# Substitutions in a nanobody against a Thermococcus DUF1292 protein

The target is a DUF1292 domain-containing protein from Thermococcus, and the sequence used here may be a single domain of it. The site combines beta strands, helical residues and nearby loops. The binder is a 123-residue nanobody, numbered sequentially along its chain rather than by an antibody scheme. All structures and outcomes described here come from computation, not from measurement.

Target sequence: MFVEYIMIDGEPAKVIEIEDKYALAESARNFYILLEGSDGKHYVAVKLSKREYTLPDALKEFYDFVRV

Starting nanobody: QVQLQESGGGLVQAGGSLRLSCTTSGLTFSNVLLSWFRQAPGEEREFVGAIVTLNDVADYADSVKGRFTISRDNAKNTFYLQMNSLKTEDTAVYYCAAREFGLGPRARRSYYWGQGTQVTVSS

The two are predicted to dock like this:
Amino acid sequence: MFVEYIMIDGEPAKVIEIEDKYALAESARNFYILLEGSDGKHYVAVKLSKREYTLPDALKEFYDFVRV
Amino acid sequence: QVQLQESGGGLVQAGGSLRLSCTTSGLTFSNVLLSWFRQAPGEEREFVGAIVTLNDVADYADSVKGRFTISRDNAKNTFYLQMNSLKTEDTAVYYCAAREFGLGPRARRSYYWGQGTQVTVSS
């Protein structure tokens, strides 16, 4: 089963959650909350260090962000 | 403690322009969502637009796209709403807001609001 990857600052990040124009992605060292622009490109809105954030913590942060 | 204070509201003729300012204190512009909302009498508060401080990507309500622009000045701890081609329908109290992210999984996040500034657009 293939999993979609996005390059962020030259590192691969795995897309693990999508909500509307937002996505949560995971690299080796970080989680990223991404925003898809009208141009179809993704932009980093929030960077979450894996030193501080587990996946459940990052998911909570992601859904708090997308709610408003 | 974090405080937000709007300024720049007033009376303006339709077709005119106005720039609102939101001066912040106690808030560092890193991993912050800076937003503008508005509320007309008898209506619910409406999202106007927001900017992400990490990379200055902005998003706007459809009703204001192409007419309103959000910007910021980190040195002044201030962000702005530039309103062009104003319509009578833009008449409302405008609020600035800030929401912090990425403070750690155990940090309490706060949503900070200004007190509002009146914008009145006359025909």

On the target, the site takes in the strand from Tyr43 to Leu48, the loop at Glu52 and Tyr53, the acid-rich helical stretch from Asp57 to Phe65, and the tail at Arg67 and Val68, with Lys21, Tyr22 and Leu35 alongside. The starting nanobody has no reliably modelled position on it. Every substitution is in the binder, and each mutant is made from and compared with the best design so far.

## G104L and Y111V

With G104L and Y111V, both in CDR3, the predicted effect is negative. Leucine adds bulk where glycine allowed backbone freedom, and valine removes an aromatic ring. Neither the mutant nor its parent docks convincingly, so no contact explains the result.

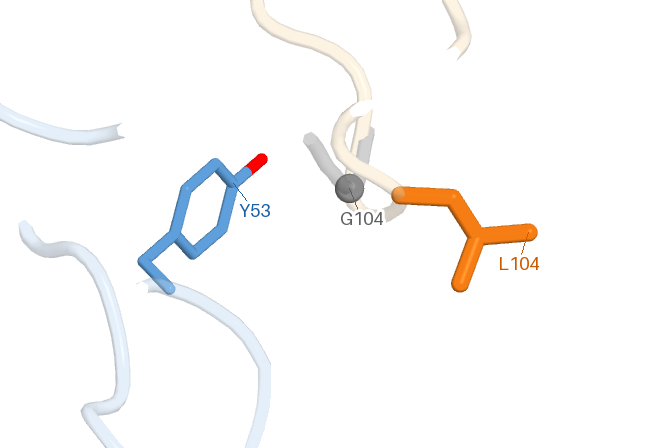
G104L near target Tyr53, with the old side chain in gray, the new one in orange and target residues in blue. These views use one predicted model apiece and draw its polar contacts as dashes; the text counts only contacts that most of the models share.

## L103D

The CDR3 substitution L103D is inferior by the score. A negative charge replaces a hydrophobic side chain, which could be unwelcome at an acid-rich site. That is only an inference, since the binder's placement remains uncertain.

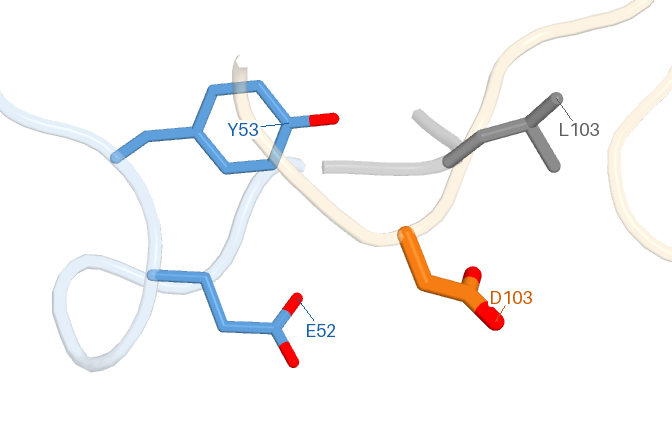
L103D shown with target Glu52 and Tyr53.

## Y111F

Y111F leaves the prediction about where it was. Removing the hydroxyl from this CDR3 ring neither settles the binder on the target nor carries an evident cost. Tyrosine stays.

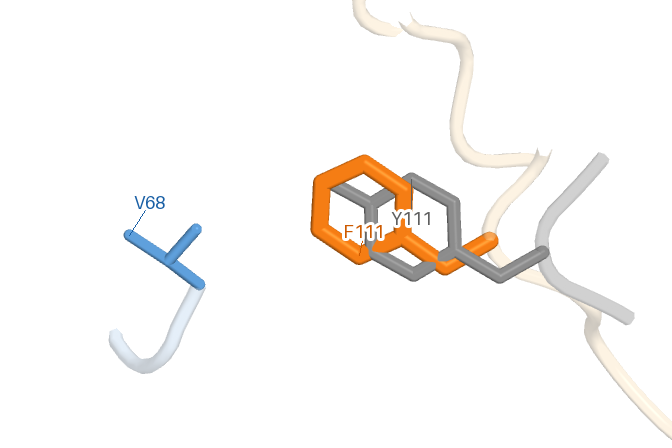
Y111F shown with target Val68.

## N55A, R99L, G104S and P105K

Combining N55A in CDR2 with R99L, G104S and P105K in CDR3 is expected to reduce affinity. The set moves a positive charge along CDR3 and replaces a glycine and a proline, residues that often shape turns. With no dependable model of the complex, the loss cannot be traced to any one change.

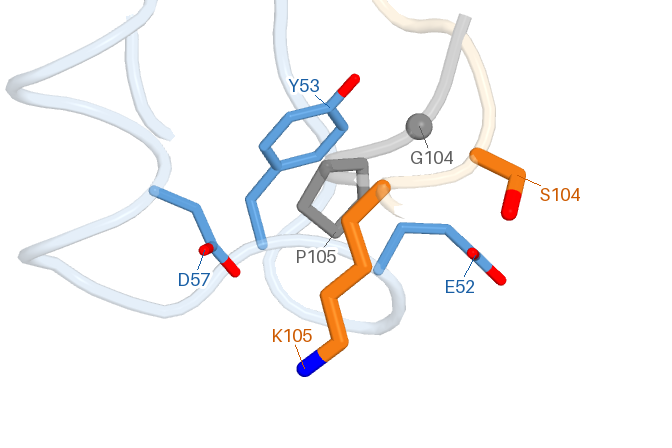
P105K and G104S with target Glu52, Tyr53 and Asp57.

## G102H

G102H comes out behind in the prediction. Histidine puts a ring at a CDR3 position that had no side chain, which may crowd the loop, but there is still no trustworthy interface in which to check this. The starting nanobody remains the best design so far.

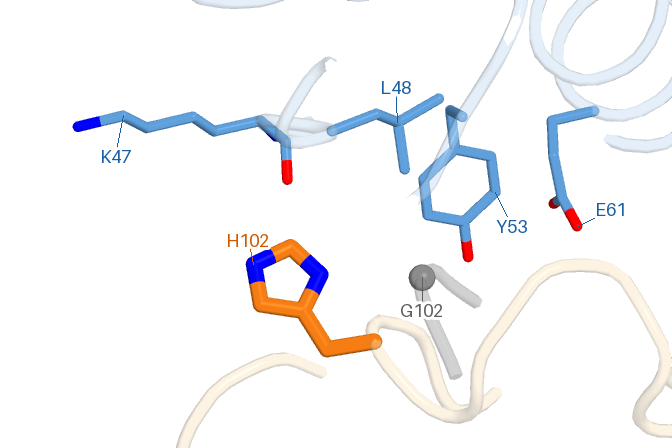
G102H with target Lys47, Leu48, Tyr53 and Glu61.

## N31Q and S110E

Together, N31Q in CDR1 and S110E in CDR3 are predicted to stabilize the complex by a large margin, and the binder now takes a well-defined position. Its Gln31 lies against target Val46 and Lys47 and hydrogen-bonds to the Lys47 backbone. Glutamine is one methylene longer than asparagine, which may let its amide reach the strand.

The binder's Glu110 makes no lasting contact with the target, but it could act through loop shape or charge, so the gain belongs to the pair. Both substitutions are carried forward.

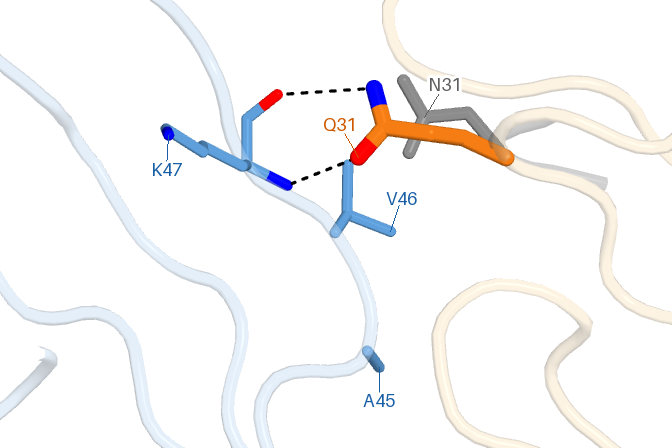
N31Q with target Ala45, Val46 and Lys47.

## L33F, L54M, P105S and R109K

The mutant carrying L33F, L54M, P105S and R109K is far inferior by the score, and its placement becomes uncertain again. All four original residues touch the target. In CDR1, Leu33 rests on target Phe65, and in CDR2, Leu54 covers target Val44, Ala45 and Val46. In CDR3, Pro105 sits against target Glu52, Tyr53 and Asp57, while Arg109 forms salt bridges with target Glu61 and Asp64.

Even fairly conservative replacements may be too much when they disturb several parts of an interface at once. Their individual effects are unknown.

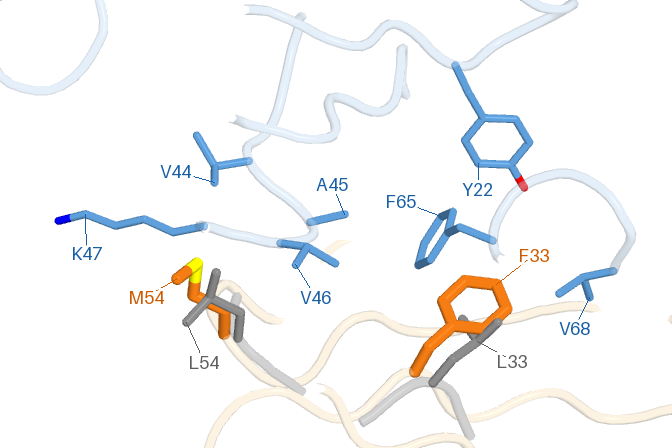
L54M and L33F with target residues including Val44, Ala45, Val46 and Phe65.

## N55S

N55S, in CDR2, is expected to enhance affinity. The binder's Asn55 hydrogen-bonds to the backbone of target Val44, and Ser55 keeps that bond. A compact hydroxyl may fit beside the strand more easily than an amide, though the unchanged contact does not itself explain the gain. This mutant becomes the best design so far.

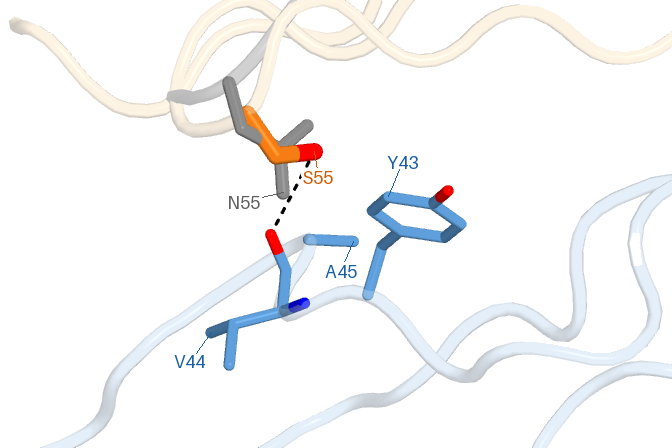
N55S with target Tyr43, Val44 and Ala45.

## F101L

For F101L in CDR3, the predicted effect is strongly negative. The binder's Phe101 spans target Val46, Glu61 and Phe65, linking the strand to the helix. Leucine still touches Val46 and Phe65 but loses Glu61.

Other binder residues lose contacts too: Gln31 with target Val46, Leu54 with target Ala45, and Arg99 with the backbone of target Asp64. Leucine in this setting seems to unsettle the surrounding interface, which may matter more than its own lost contact.

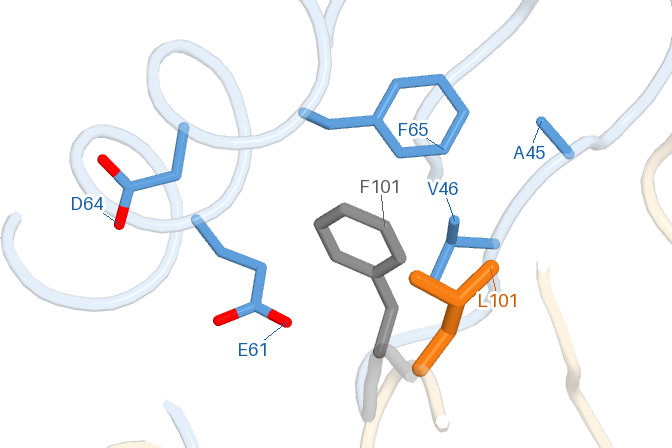
F101L with target Ala45, Val46, Glu61, Asp64 and Phe65.

## L33G, S55P, P105Y and Y111F

L33G, S55P, P105Y and Y111F are jointly predicted to destabilize the complex severely, and no reliable binding geometry remains. Glycine removes the side chain that met target Phe65, and proline lacks a hydroxyl to offer the backbone of target Val44. Tyrosine brings a large ring to the spot beside target Glu52, Tyr53 and Asp57.

The binder's Tyr111 had rested on target Val68. Y111F was neutral alone, though in a design with no settled interface, so no single cause can be named.

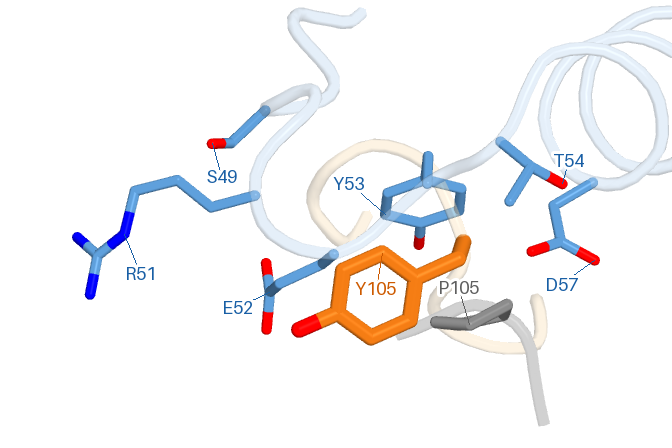
P105Y, with the mutant laid onto the earlier design's pose, among target residues including Glu52, Tyr53 and Asp57.

## F101V and R109S

The CDR3 pair F101V and R109S comes out about level in the prediction. The binder's Val101 keeps target Val46 and Phe65 but loses Glu61. Ser109 gives up the salt bridges to target Glu61 and Asp64, and also ends a close approach between like charges, binder Arg109 and target Lys60. Elsewhere, binder Val52 leaves target Phe65, and binder Arg99 loses its bond to the target's Asp64 backbone.

The contacts do not explain why this is tolerated when F101L is so costly, although relief of the repulsion may offset some losses. Neither the ring nor the salt bridges appear indispensable. The pair is not kept.

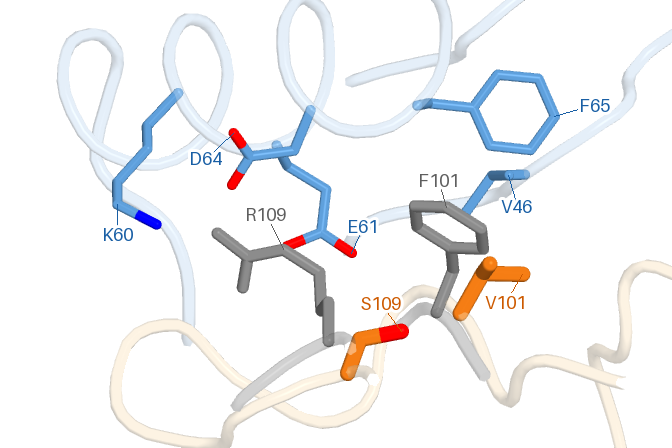
F101V and R109S with target Val46, Lys60, Glu61, Asp64 and Phe65.

## F29S, R99K, E100Q and R108P

F29S in CDR1, together with R99K, E100Q and R108P in CDR3, is superior by the score. Of these positions, only 99 touches the target consistently. The binder's Arg99 hydrogen-bonds to the backbone of target Asp64, and Lys99 reaches the backbone of target Arg67 as well. Its ammonium group is well suited to the carbonyls typically exposed where a helix ends.

Meanwhile, binder Arg109 is no longer close to target Lys60, and binder Pro105 loses target Glu52. The added bond and the eased repulsion may both help, as may changes in loop shape, but no substitution is tested alone. All four are carried forward.

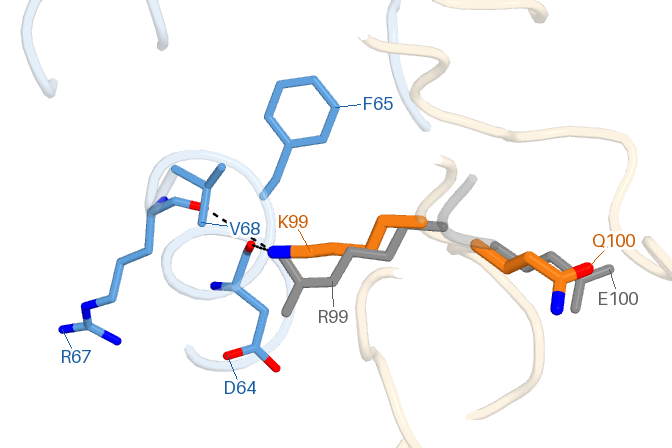
R99K and E100Q with target Asp64, Phe65, Arg67 and Val68.

## G102S

G102S makes little difference to predicted affinity. Serine preserves the hydrogen bond from the binder's backbone to target Glu61 and adds one to the backbone of target Lys47. There seems to be room for a small side chain, but the extra bond may only repay the cost of taking a hydroxyl out of water. Glycine stays.

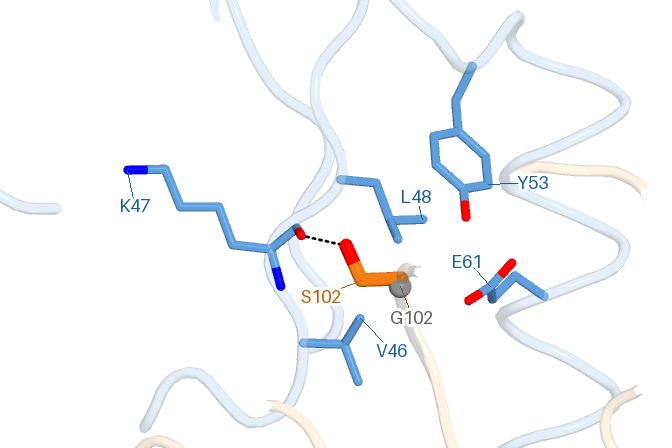
G102S with target Val46, Lys47, Leu48, Tyr53 and Glu61.

## F101Y and L103I

F101Y with L103I, both in CDR3, is expected to reduce affinity. The binder's Tyr101 still lies against target Val46, Glu61 and Phe65, and now hydrogen-bonds to Asp64, which phenylalanine simply leaned on. Binder Leu103 only grazes target Tyr53, whereas Ile103 bonds to it through its backbone.

These gains come with losses nearby. Binder Lys99 trades its bonds to the backbone of target Asp64 and Arg67 for a salt bridge with Asp64, and framework Phe37 loses target Val68. A looser hold on the target's tail may outweigh the new polar contacts, though the two substitutions cannot be separated.

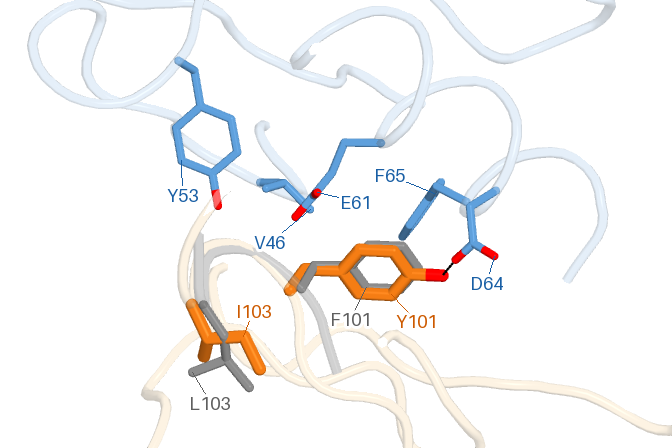
F101Y and L103I with target Val46, Tyr53, Glu61, Asp64 and Phe65.

## V57Q and Y111F

With V57Q and Y111F, the predicted effect is roughly neutral. In CDR2, Gln57 touches target Leu35 and Tyr43 just as valine does, suggesting that this spot accepts a longer, polar side chain. The binder's Phe111 no longer holds target Val68, and its Lys99 loses the bond to the backbone of target Arg67. Those particular contacts appear dispensable here. Neither substitution is kept.

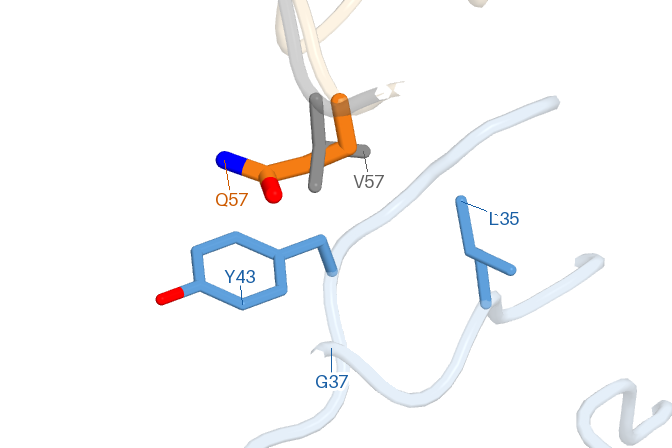
V57Q with target Leu35, Gly37 and Tyr43.

## L54I

By the score, L54I is about equal to the best design so far. Isoleucine at this CDR2 position keeps target Val44 and Ala45 but does not reach Val46. A similarly sized hydrophobic side chain apparently covers enough of the strand despite its different branching. Leucine stays.

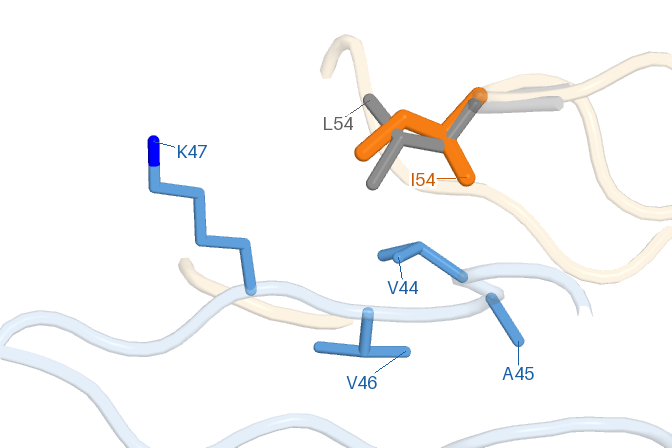
L54I with target Val44, Ala45, Val46 and Lys47.

## D59P, F101I, G102F and R109Q

D59P in CDR2, combined with F101I, G102F and R109Q in CDR3, comes out far behind in the prediction, and the binder can no longer be placed with confidence. Proline removes the charge that paired with target Lys21, and glutamine removes the one that paired with target Glu61 and Asp64. Isoleucine replaces the ring between strand and helix, while phenylalanine adds bulk where the binder's backbone meets target Glu61.

Changes at 101 and 109 were tolerated together earlier, so the other two are plausible suspects, but these particular replacements are not tested separately.

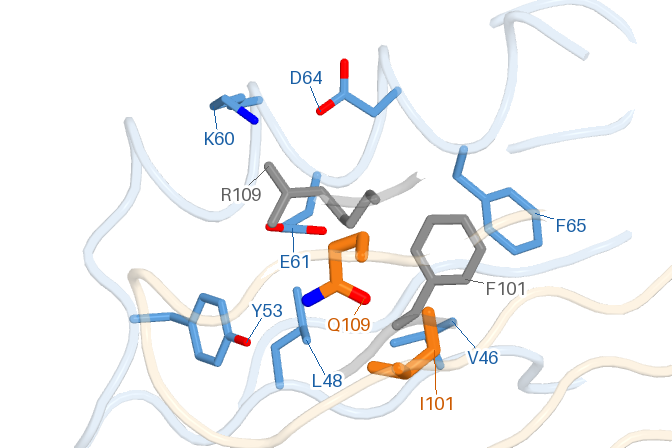
R109Q and F101I with target residues including Val46, Lys60, Glu61, Asp64 and Phe65.

## The final design and what the target wants

The best design overall carries F29S, N31Q, N55S, R99K, E100Q, R108P and S110E. It is far superior to the start by the score and has a confidently modelled interface.

Final nanobody: QVQLQESGGGLVQAGGSLRLSCTTSGLTSSQVLLSWFRQAPGEEREFVGAIVTLSDVADYADSVKGRFTISRDNAKNTFYLQMNSLKTEDTAVYYCAAKQFGLGPRAPREYYWGQGTQVTVSS

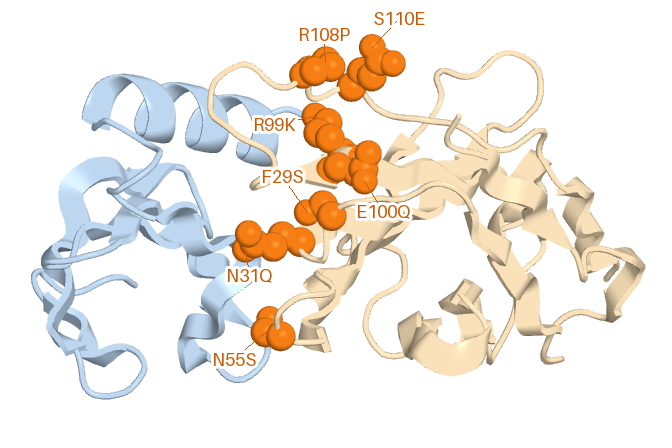
The final complex, with the target in pale blue, the binder in pale orange and the side chains that differ from the start as orange spheres.

The predictions favor hydrophobic cover over the target's Val44 to Val46 strand and Phe65, supplied by binder Leu33, Val52, Leu54 and Phe101. Isoleucine serves equally at 54. Phenylalanine is the best-supported choice at 101, where leucine is very costly, although valine is tolerated alongside R109S.

They also favor polar side chains that reach the target's backbone: binder Gln31 to Lys47, Ser55 to Val44, and Lys99 to Asp64 and Arg67. Only Ser55 shows its benefit in isolation. Binder position 102 is best kept small, as glycine or serine, and Gly104 and Pro105 sit against target Tyr53.

Binder Asp59 and Arg109 complement target Lys21 and the Glu61 and Asp64 pair, respectively, though Arg109 is replaceable in at least one combination. The contacts of binder positions 57 and 111 appear more forgiving.

The predictions argue against bulk at binder position 102, more tentatively against an acid at 103, and against replacing several contact residues at once. They give no reason to add hydrogen bonds for their own sake, especially when the neighboring contacts give way.